Biochemist: The target is a DUF2203 domain-containing protein from a Gemmatimonadota bacterium.

Target sequence: MEPTHQPFTPASASRTLPLVSRIVLEAIELKREWRAAIHRFELLQVEADTGAESAAAREARRDAEGLAGRIDGCLEELAQVGCRMRDLERGLVEFPAELEGRPVLLSWQVGESEVAHWYEREDGPTERRPLDDLFALWGS

Starting minibinder: SREELRATLEELLALLREMEEEDEAYEAAGGGDDPDHEDRWKAHLREAIRLFKAIEALKEALQ

A model of the two together, with the target as the first chain:
Amino acid sequence: MEPTHQPFTPASASRTLPLVSRIVLEAIELKREWRAAIHRFELLQVEADTGAESAAAREARRDAEGLAGRIDGCLEELAQVGCRMRDLERGLVEFPAELEGRPVLLSWQVGESEVAHWYEREDGPTERRPLDDLFALWGS
Amino acid sequence: SREELRATLEELLALLREMEEEDEAYEAAGGGDDPDHEDRWKAHLREAIRLFKAIEALKEALQ
């Protein structure tokens, strides 16, 4: 299902944060659990091939597959909101927006109380700048 | 042969381990600056699933 969205403003992006922050935090934890499940699977493969070890390895594999599916679900939920996970480990999300008719990205990172940073579409998070001097252009 | 299947299994396990180590190093080095970051980790998830299925099939064939 394609996301239906309009360009975000800082205010409209910030209004999504109660939902977006929960999705991002869940995805971060799911990725940690996924990595642990893969590690368990690997350790069980180098041991002797017994019935008990095979059952445990199969369980770890199924855990990892389920976790991967749940992470994909989190990404899809963000897309339905209209935003995109840019950096899963840091919990950084970008929202499509426009500045004087050109596309830009608003950004939010876990720990920030509102969507108050931006960067050019061609740039990345290292070019994040505060909105302070641009706030008047979007209005209230 | 059975010997060939075991060699392949060991190679796939090494690939899975290597892929996991590369992902962790990528994330620690600040992967968020990569404009393809989301696409990269989605590909990572798909590749892990592909390796799981191949490893399972090889272990079943070796029983």

Structural biologist: Every structure and outcome here is computed by a prediction model, with nothing measured.

Biochemist: Would the binder's E20Y variant outcompete the starting design?

Structural biologist: No, it is predicted to lose. Binder E20, in helix 1, rests against target I38. With tyrosine there is no reliable placement of the binder, so crowding by the ring is only a guess.

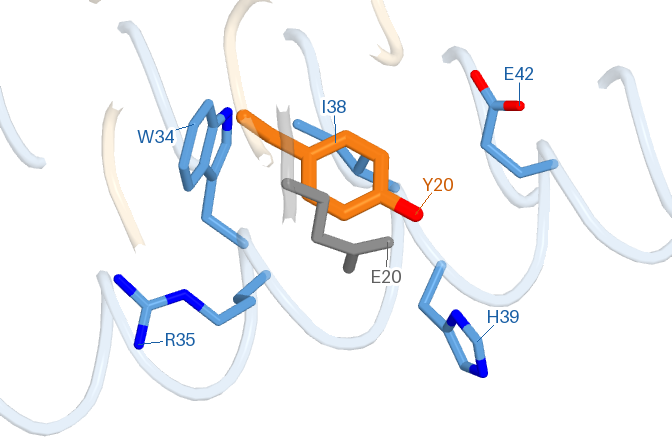
E20Y near target W34, R35 and I38, with the old side chain gray, the new one orange and target residues blue. The close-ups each come from a single predicted structure, whose polar contacts are dashed; the description keeps to bonds found in a majority of the models.

Biochemist: Rate F52W: helps, hurts, or neutral?

Structural biologist: It hurts predicted binding. Binder F52, in helix 2, lies among target I38, F41, R61 and A64. Tryptophan leaves the docking uncertain, perhaps because its larger ring does not fit there.

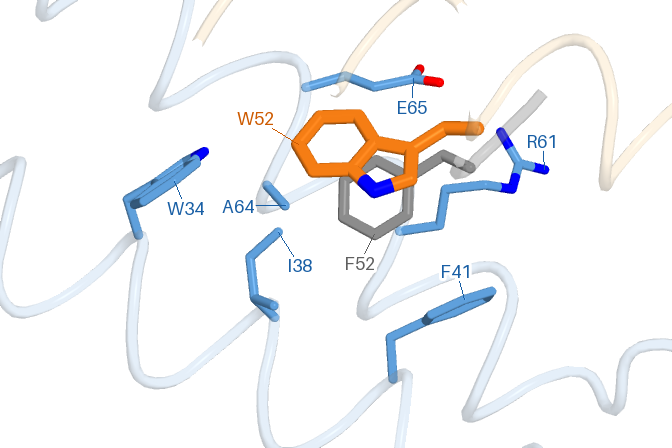
F52W among target I38, F41, R61 and A64.

Biochemist: Does E56L leave affinity intact?

Structural biologist: No, predicted affinity drops. Binder E56, in helix 2, forms a salt bridge with target R61. Leucine cannot pair with that charge, which may be why no convincing complex emerges.

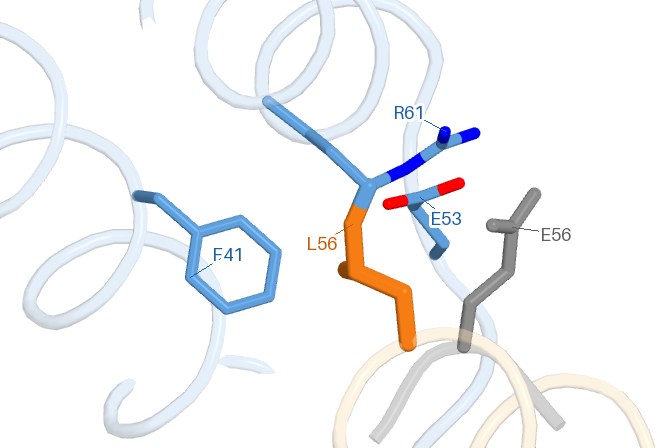
E56L near target F41, E53 and R61.

Biochemist: Does F52V improve binding?

Structural biologist: Yes, the predicted gain is large, and this becomes the current lead. Valine keeps the contacts with target F41 and R61 but gives up I38 and A64. Binder K53 now reaches target R61 and E65, and binder L45 reaches target K31. The smaller side chain may let helix 2 settle more comfortably.

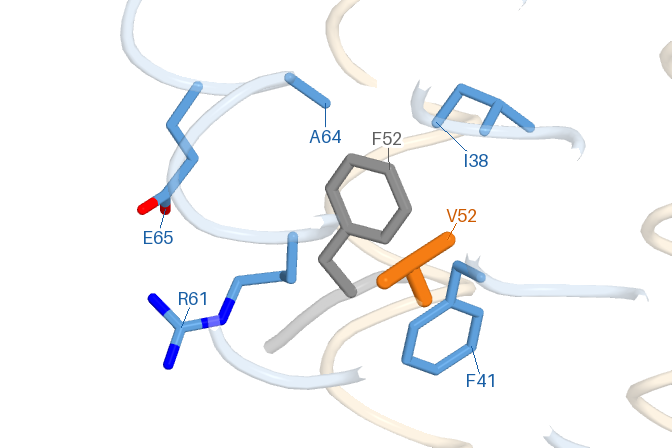
F52V with target I38, F41, R61, A64 and E65.

Biochemist: Would V52E outcompete the current lead?

Structural biologist: No, it is expected to lose badly, with no dependable pose. Valine sits against target F41 and R61. Although glutamate could pair with arginine, burying its charge here probably costs too much.

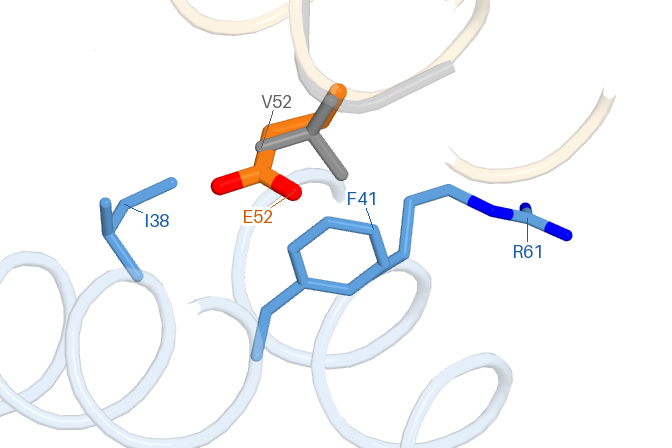
V52E laid onto the earlier pose, near target I38, F41 and R61.

Biochemist: Does R17V help, hurt, or make no difference?

Structural biologist: It is predicted to be neutral. In binder helix 1, arginine and valine alike only graze target E42. A salt bridge appears between binder E20 and target R35, but the current lead stands.

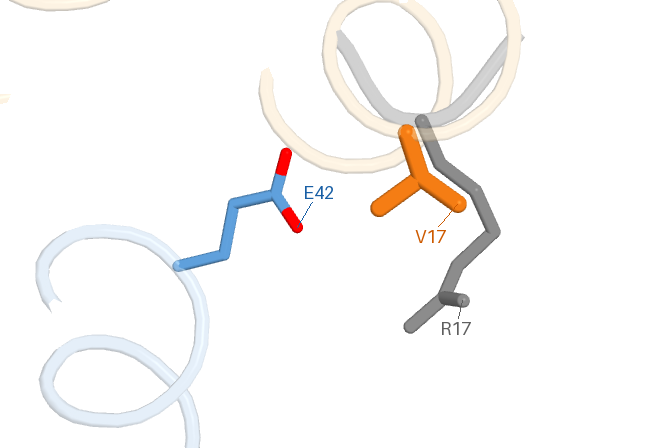
R17V beside target E42.

Biochemist: Does affinity survive V52N?

Structural biologist: No, computed affinity falls sharply, and the binder cannot be placed reliably. Asparagine is near valine's size and uncharged, which suggests that polarity itself is unwelcome in this spot against target F41 and R61.

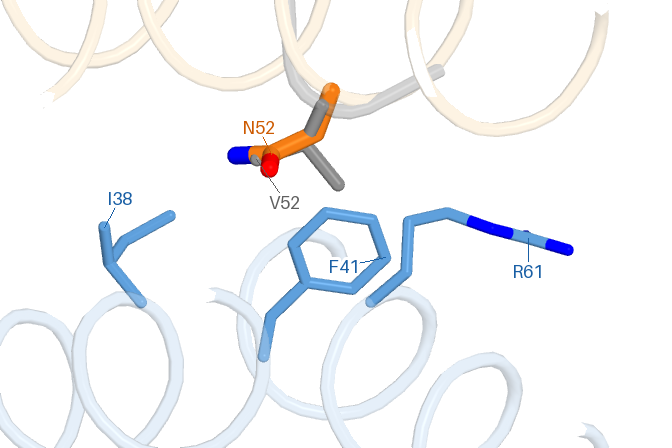
V52N laid onto the earlier pose, near target I38, F41 and R61.

Biochemist: Does R17I improve binding?

Structural biologist: No, the prediction is roughly neutral. Isoleucine sits against target E42 more fully than arginine does, while binder G32 and D33 lose hydrogen bonds to target R86 and T126, respectively. The changes may cancel, or simply matter little.

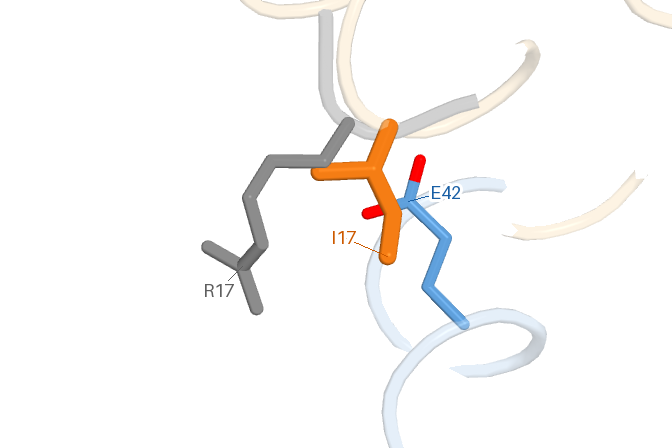
R17I beside target E42.

Biochemist: Would D33Y beat the current lead to the target?

Structural biologist: Plausibly not; they are modelled as evenly matched. Binder D33, in the loop, hydrogen-bonds to target R86 and T126. Tyrosine instead leans on target P125, and binder L16 regains contact with target F41. Those loop bonds seem replaceable.

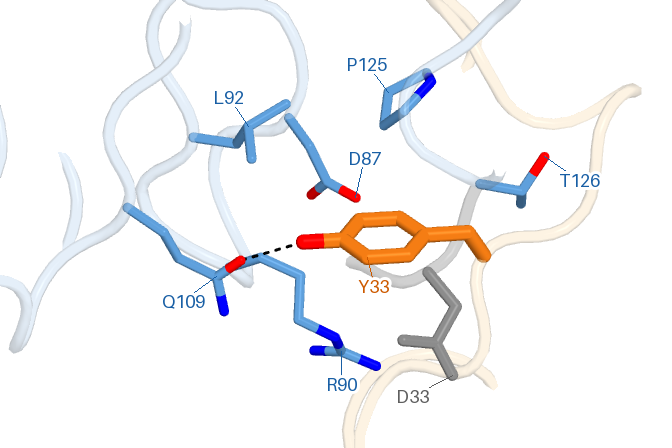
D33Y near target P125 and T126, with the old binder laid onto the new pose.

Biochemist: How would you rate Q63A?

Structural biologist: Neutral, by prediction. The binder's last residue hydrogen-bonds to target D49, whereas alanine makes no lasting contact. A bond at a chain end, where fraying is common, is probably worth little.

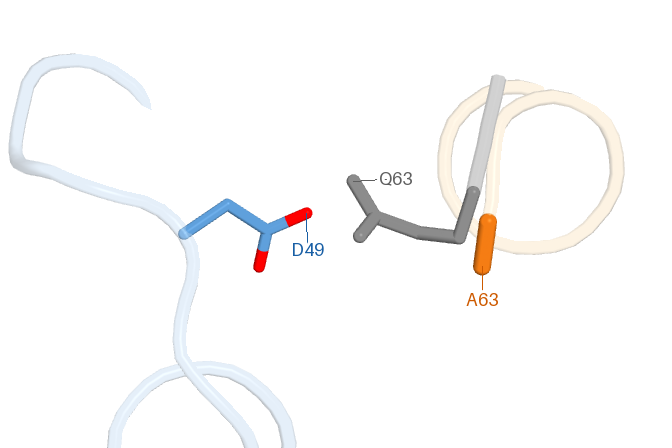
Q63A beside target D49.

Biochemist: Do E38R, V52S and E56R together leave affinity intact?

Structural biologist: No, predicted affinity drops steeply, with no trustworthy pose. In helix 2, binder E38 and E56 form salt bridges with target R84 and R61, so arginines would face like charges. Serine also puts a polar group where valine meets target F41. All are plausible culprits, and this trial cannot separate them.

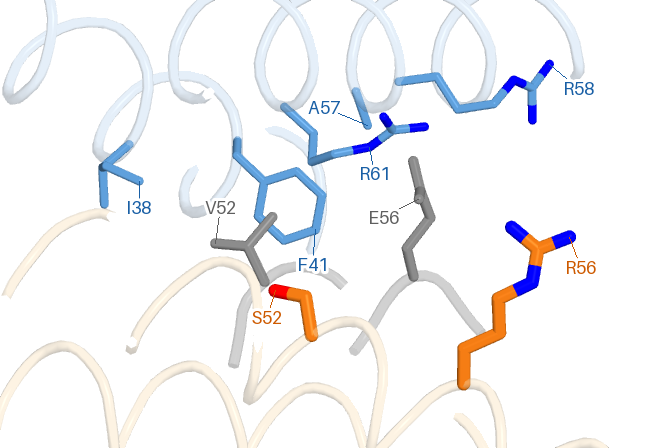
E56R and V52S laid onto the earlier pose, near target F41, R58 and R61.

Biochemist: Does W41F improve binding?

Structural biologist: Yes, predicted binding improves, and the edit joins F52V in the current lead. Binder W41, in helix 2, nestles against target I71, L75 and L88. Phenylalanine keeps those partners and adds target K31, while binder E20 gains a salt bridge to target R35. The smaller ring may fit this hydrophobic patch better.

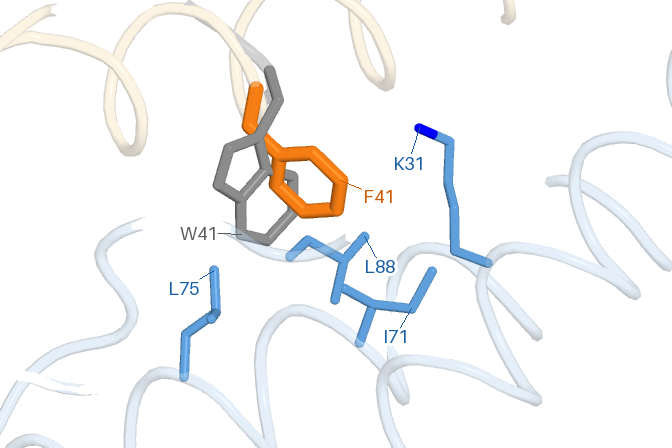
W41F among target K31, I71, L75 and L88.

Biochemist: Would K59R outcompete the current lead?

Structural biologist: Plausibly not; their predicted binding is about equal. Binder K59, late in helix 2, hydrogen-bonds to target Q45. Arginine does too, also lying against that residue and bonding to its backbone. Meanwhile binder E20 and E24 lose salt bridges to target R35 and binder E27 gains one, with no evident net benefit.

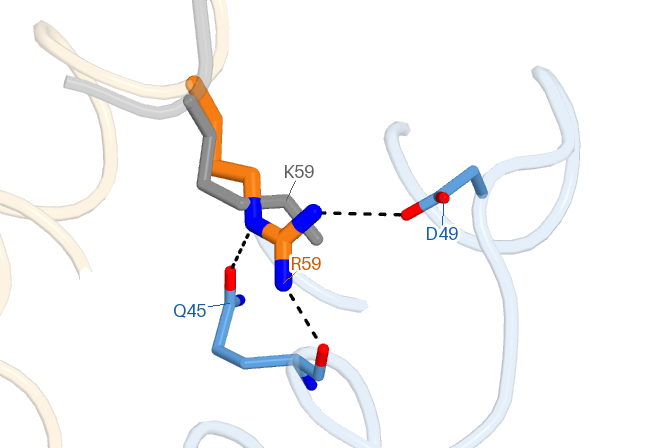
K59R near target Q45 and D49.

Biochemist: Rate L45Y: helps, hurts, or neutral?

Structural biologist: It hurts, according to the prediction. Binder L45, in helix 2, fits among target K31, W34, A68 and I71. Tyrosine gains a hydrogen bond to target D72 but loses K31, and the binder's F41 loses target K31 and I71. The bulkier ring may be displacing its neighbour.

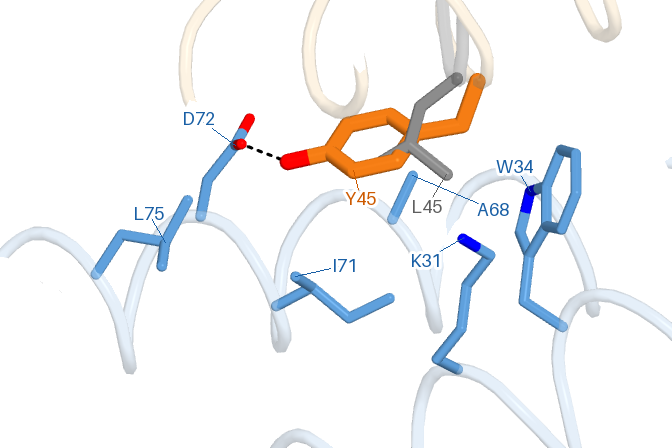
L45Y among target K31, W34, A68, I71 and D72.

Biochemist: Is affinity preserved with E20D, E27K and L45P combined?

Structural biologist: No, the predicted loss is large. Binder D20 keeps the salt bridge to target R35 but no longer touches W34 or I38. Binder K27, in helix 1, trades like-charge neighbours, leaving the repulsion of target D87 and E89 for that of R35. Binder P45 keeps leucine's partners, but proline tends to break helices. I suspect it most, though no variant isolates it.

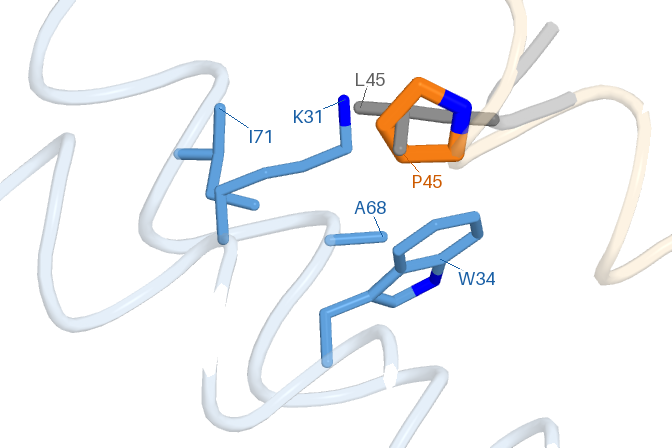
L45P among target K31, W34, A68 and I71.

Biochemist: Do E20S, D33N and K59R together improve binding?

Structural biologist: Yes, modelled binding improves, and all three enter the current lead. Binder S20 loses the salt bridge to target R35 and only brushes I38, while binder N33 gives up the bonds to target R86 and T126. The pose shifts: binder R59 pairs with target E53 instead of Q45, despite lying near target R58 and R61. Binder L9 now meets target E53, and binder L12 and L13 meet target F41. That new packing may explain the gain, but no single edit can be credited, and K59R alone looks neutral.

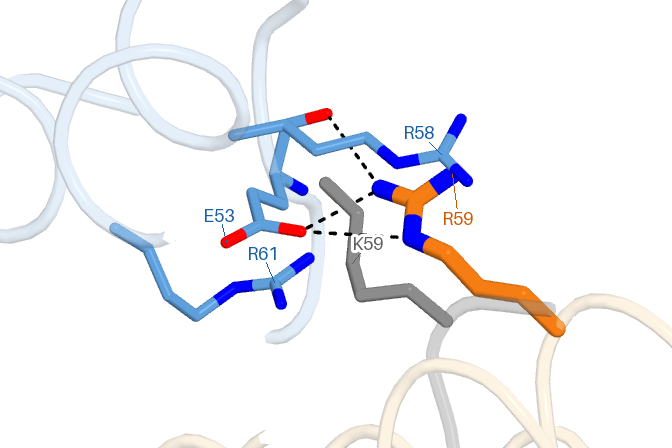
K59R near target E53, R58 and R61, with the old binder laid onto the new pose.

Biochemist: Would R6P outcompete the current lead?

Structural biologist: Plausibly not; the predictions look evenly matched, so arginine stays. Binder R6 touches target G51, and proline has no steady partner. That contact seems dispensable, and proline may be tolerated so near the start of helix 1.

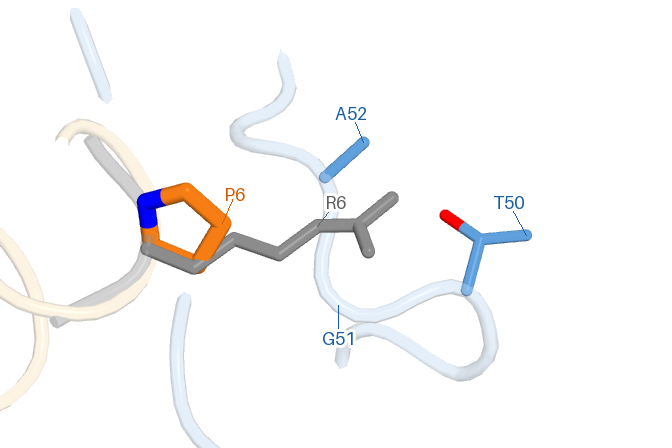
R6P near target T50, G51 and A52.

Biochemist: Which design comes out best overall?

Structural biologist: The one carrying E20S, D33N, W41F, F52V and K59R. It is predicted to bind far better than the start, with a confidently modelled interface.

Final sequence: SREELRATLEELLALLREMSEEDEAYEAAGGGNDPDHEDRFKAHLREAIRLVKAIEALREALQ

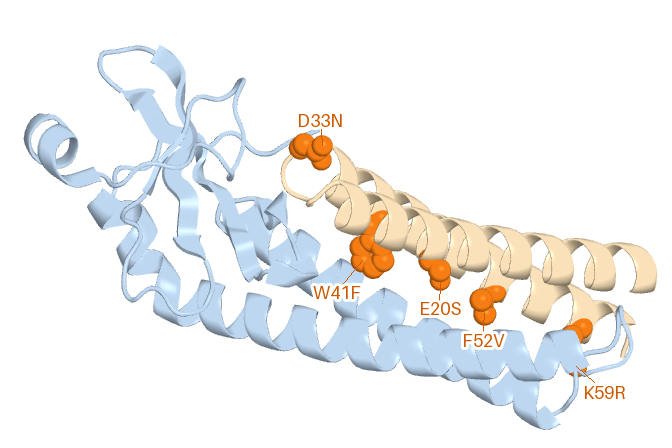
The final complex, with the target pale blue, the binder pale orange and side chains that differ from the start as orange spheres.

Biochemist: So what does this target want from a binder?

Structural biologist: The predictions favor a hydrophobic face with moderately sized side chains. On binder helix 2, that means valine at 52, phenylalanine at 41 against target K31, W34 and L88, and leucine at 45 against target W34, A68 and I71. From helix 1, binder L12, L13 and L16 cover target F41.

Around that face they favor complementary charges. Binder E56 pairs with target R58, R61 and R62 in the final pose. Binder R59 pairs with target E53, binder D23 with target K31 and R35, and binder R46 with target D72 and E76, though these pairings are not tested separately.

They argue against large rings or polar groups at binder position 52, tyrosine at 20 or 45, losing the acid at 56, and probably proline in the middle of helix 2. Binder positions 6, 17, 33 and 63 tolerate the single edits tried, with no predicted gain.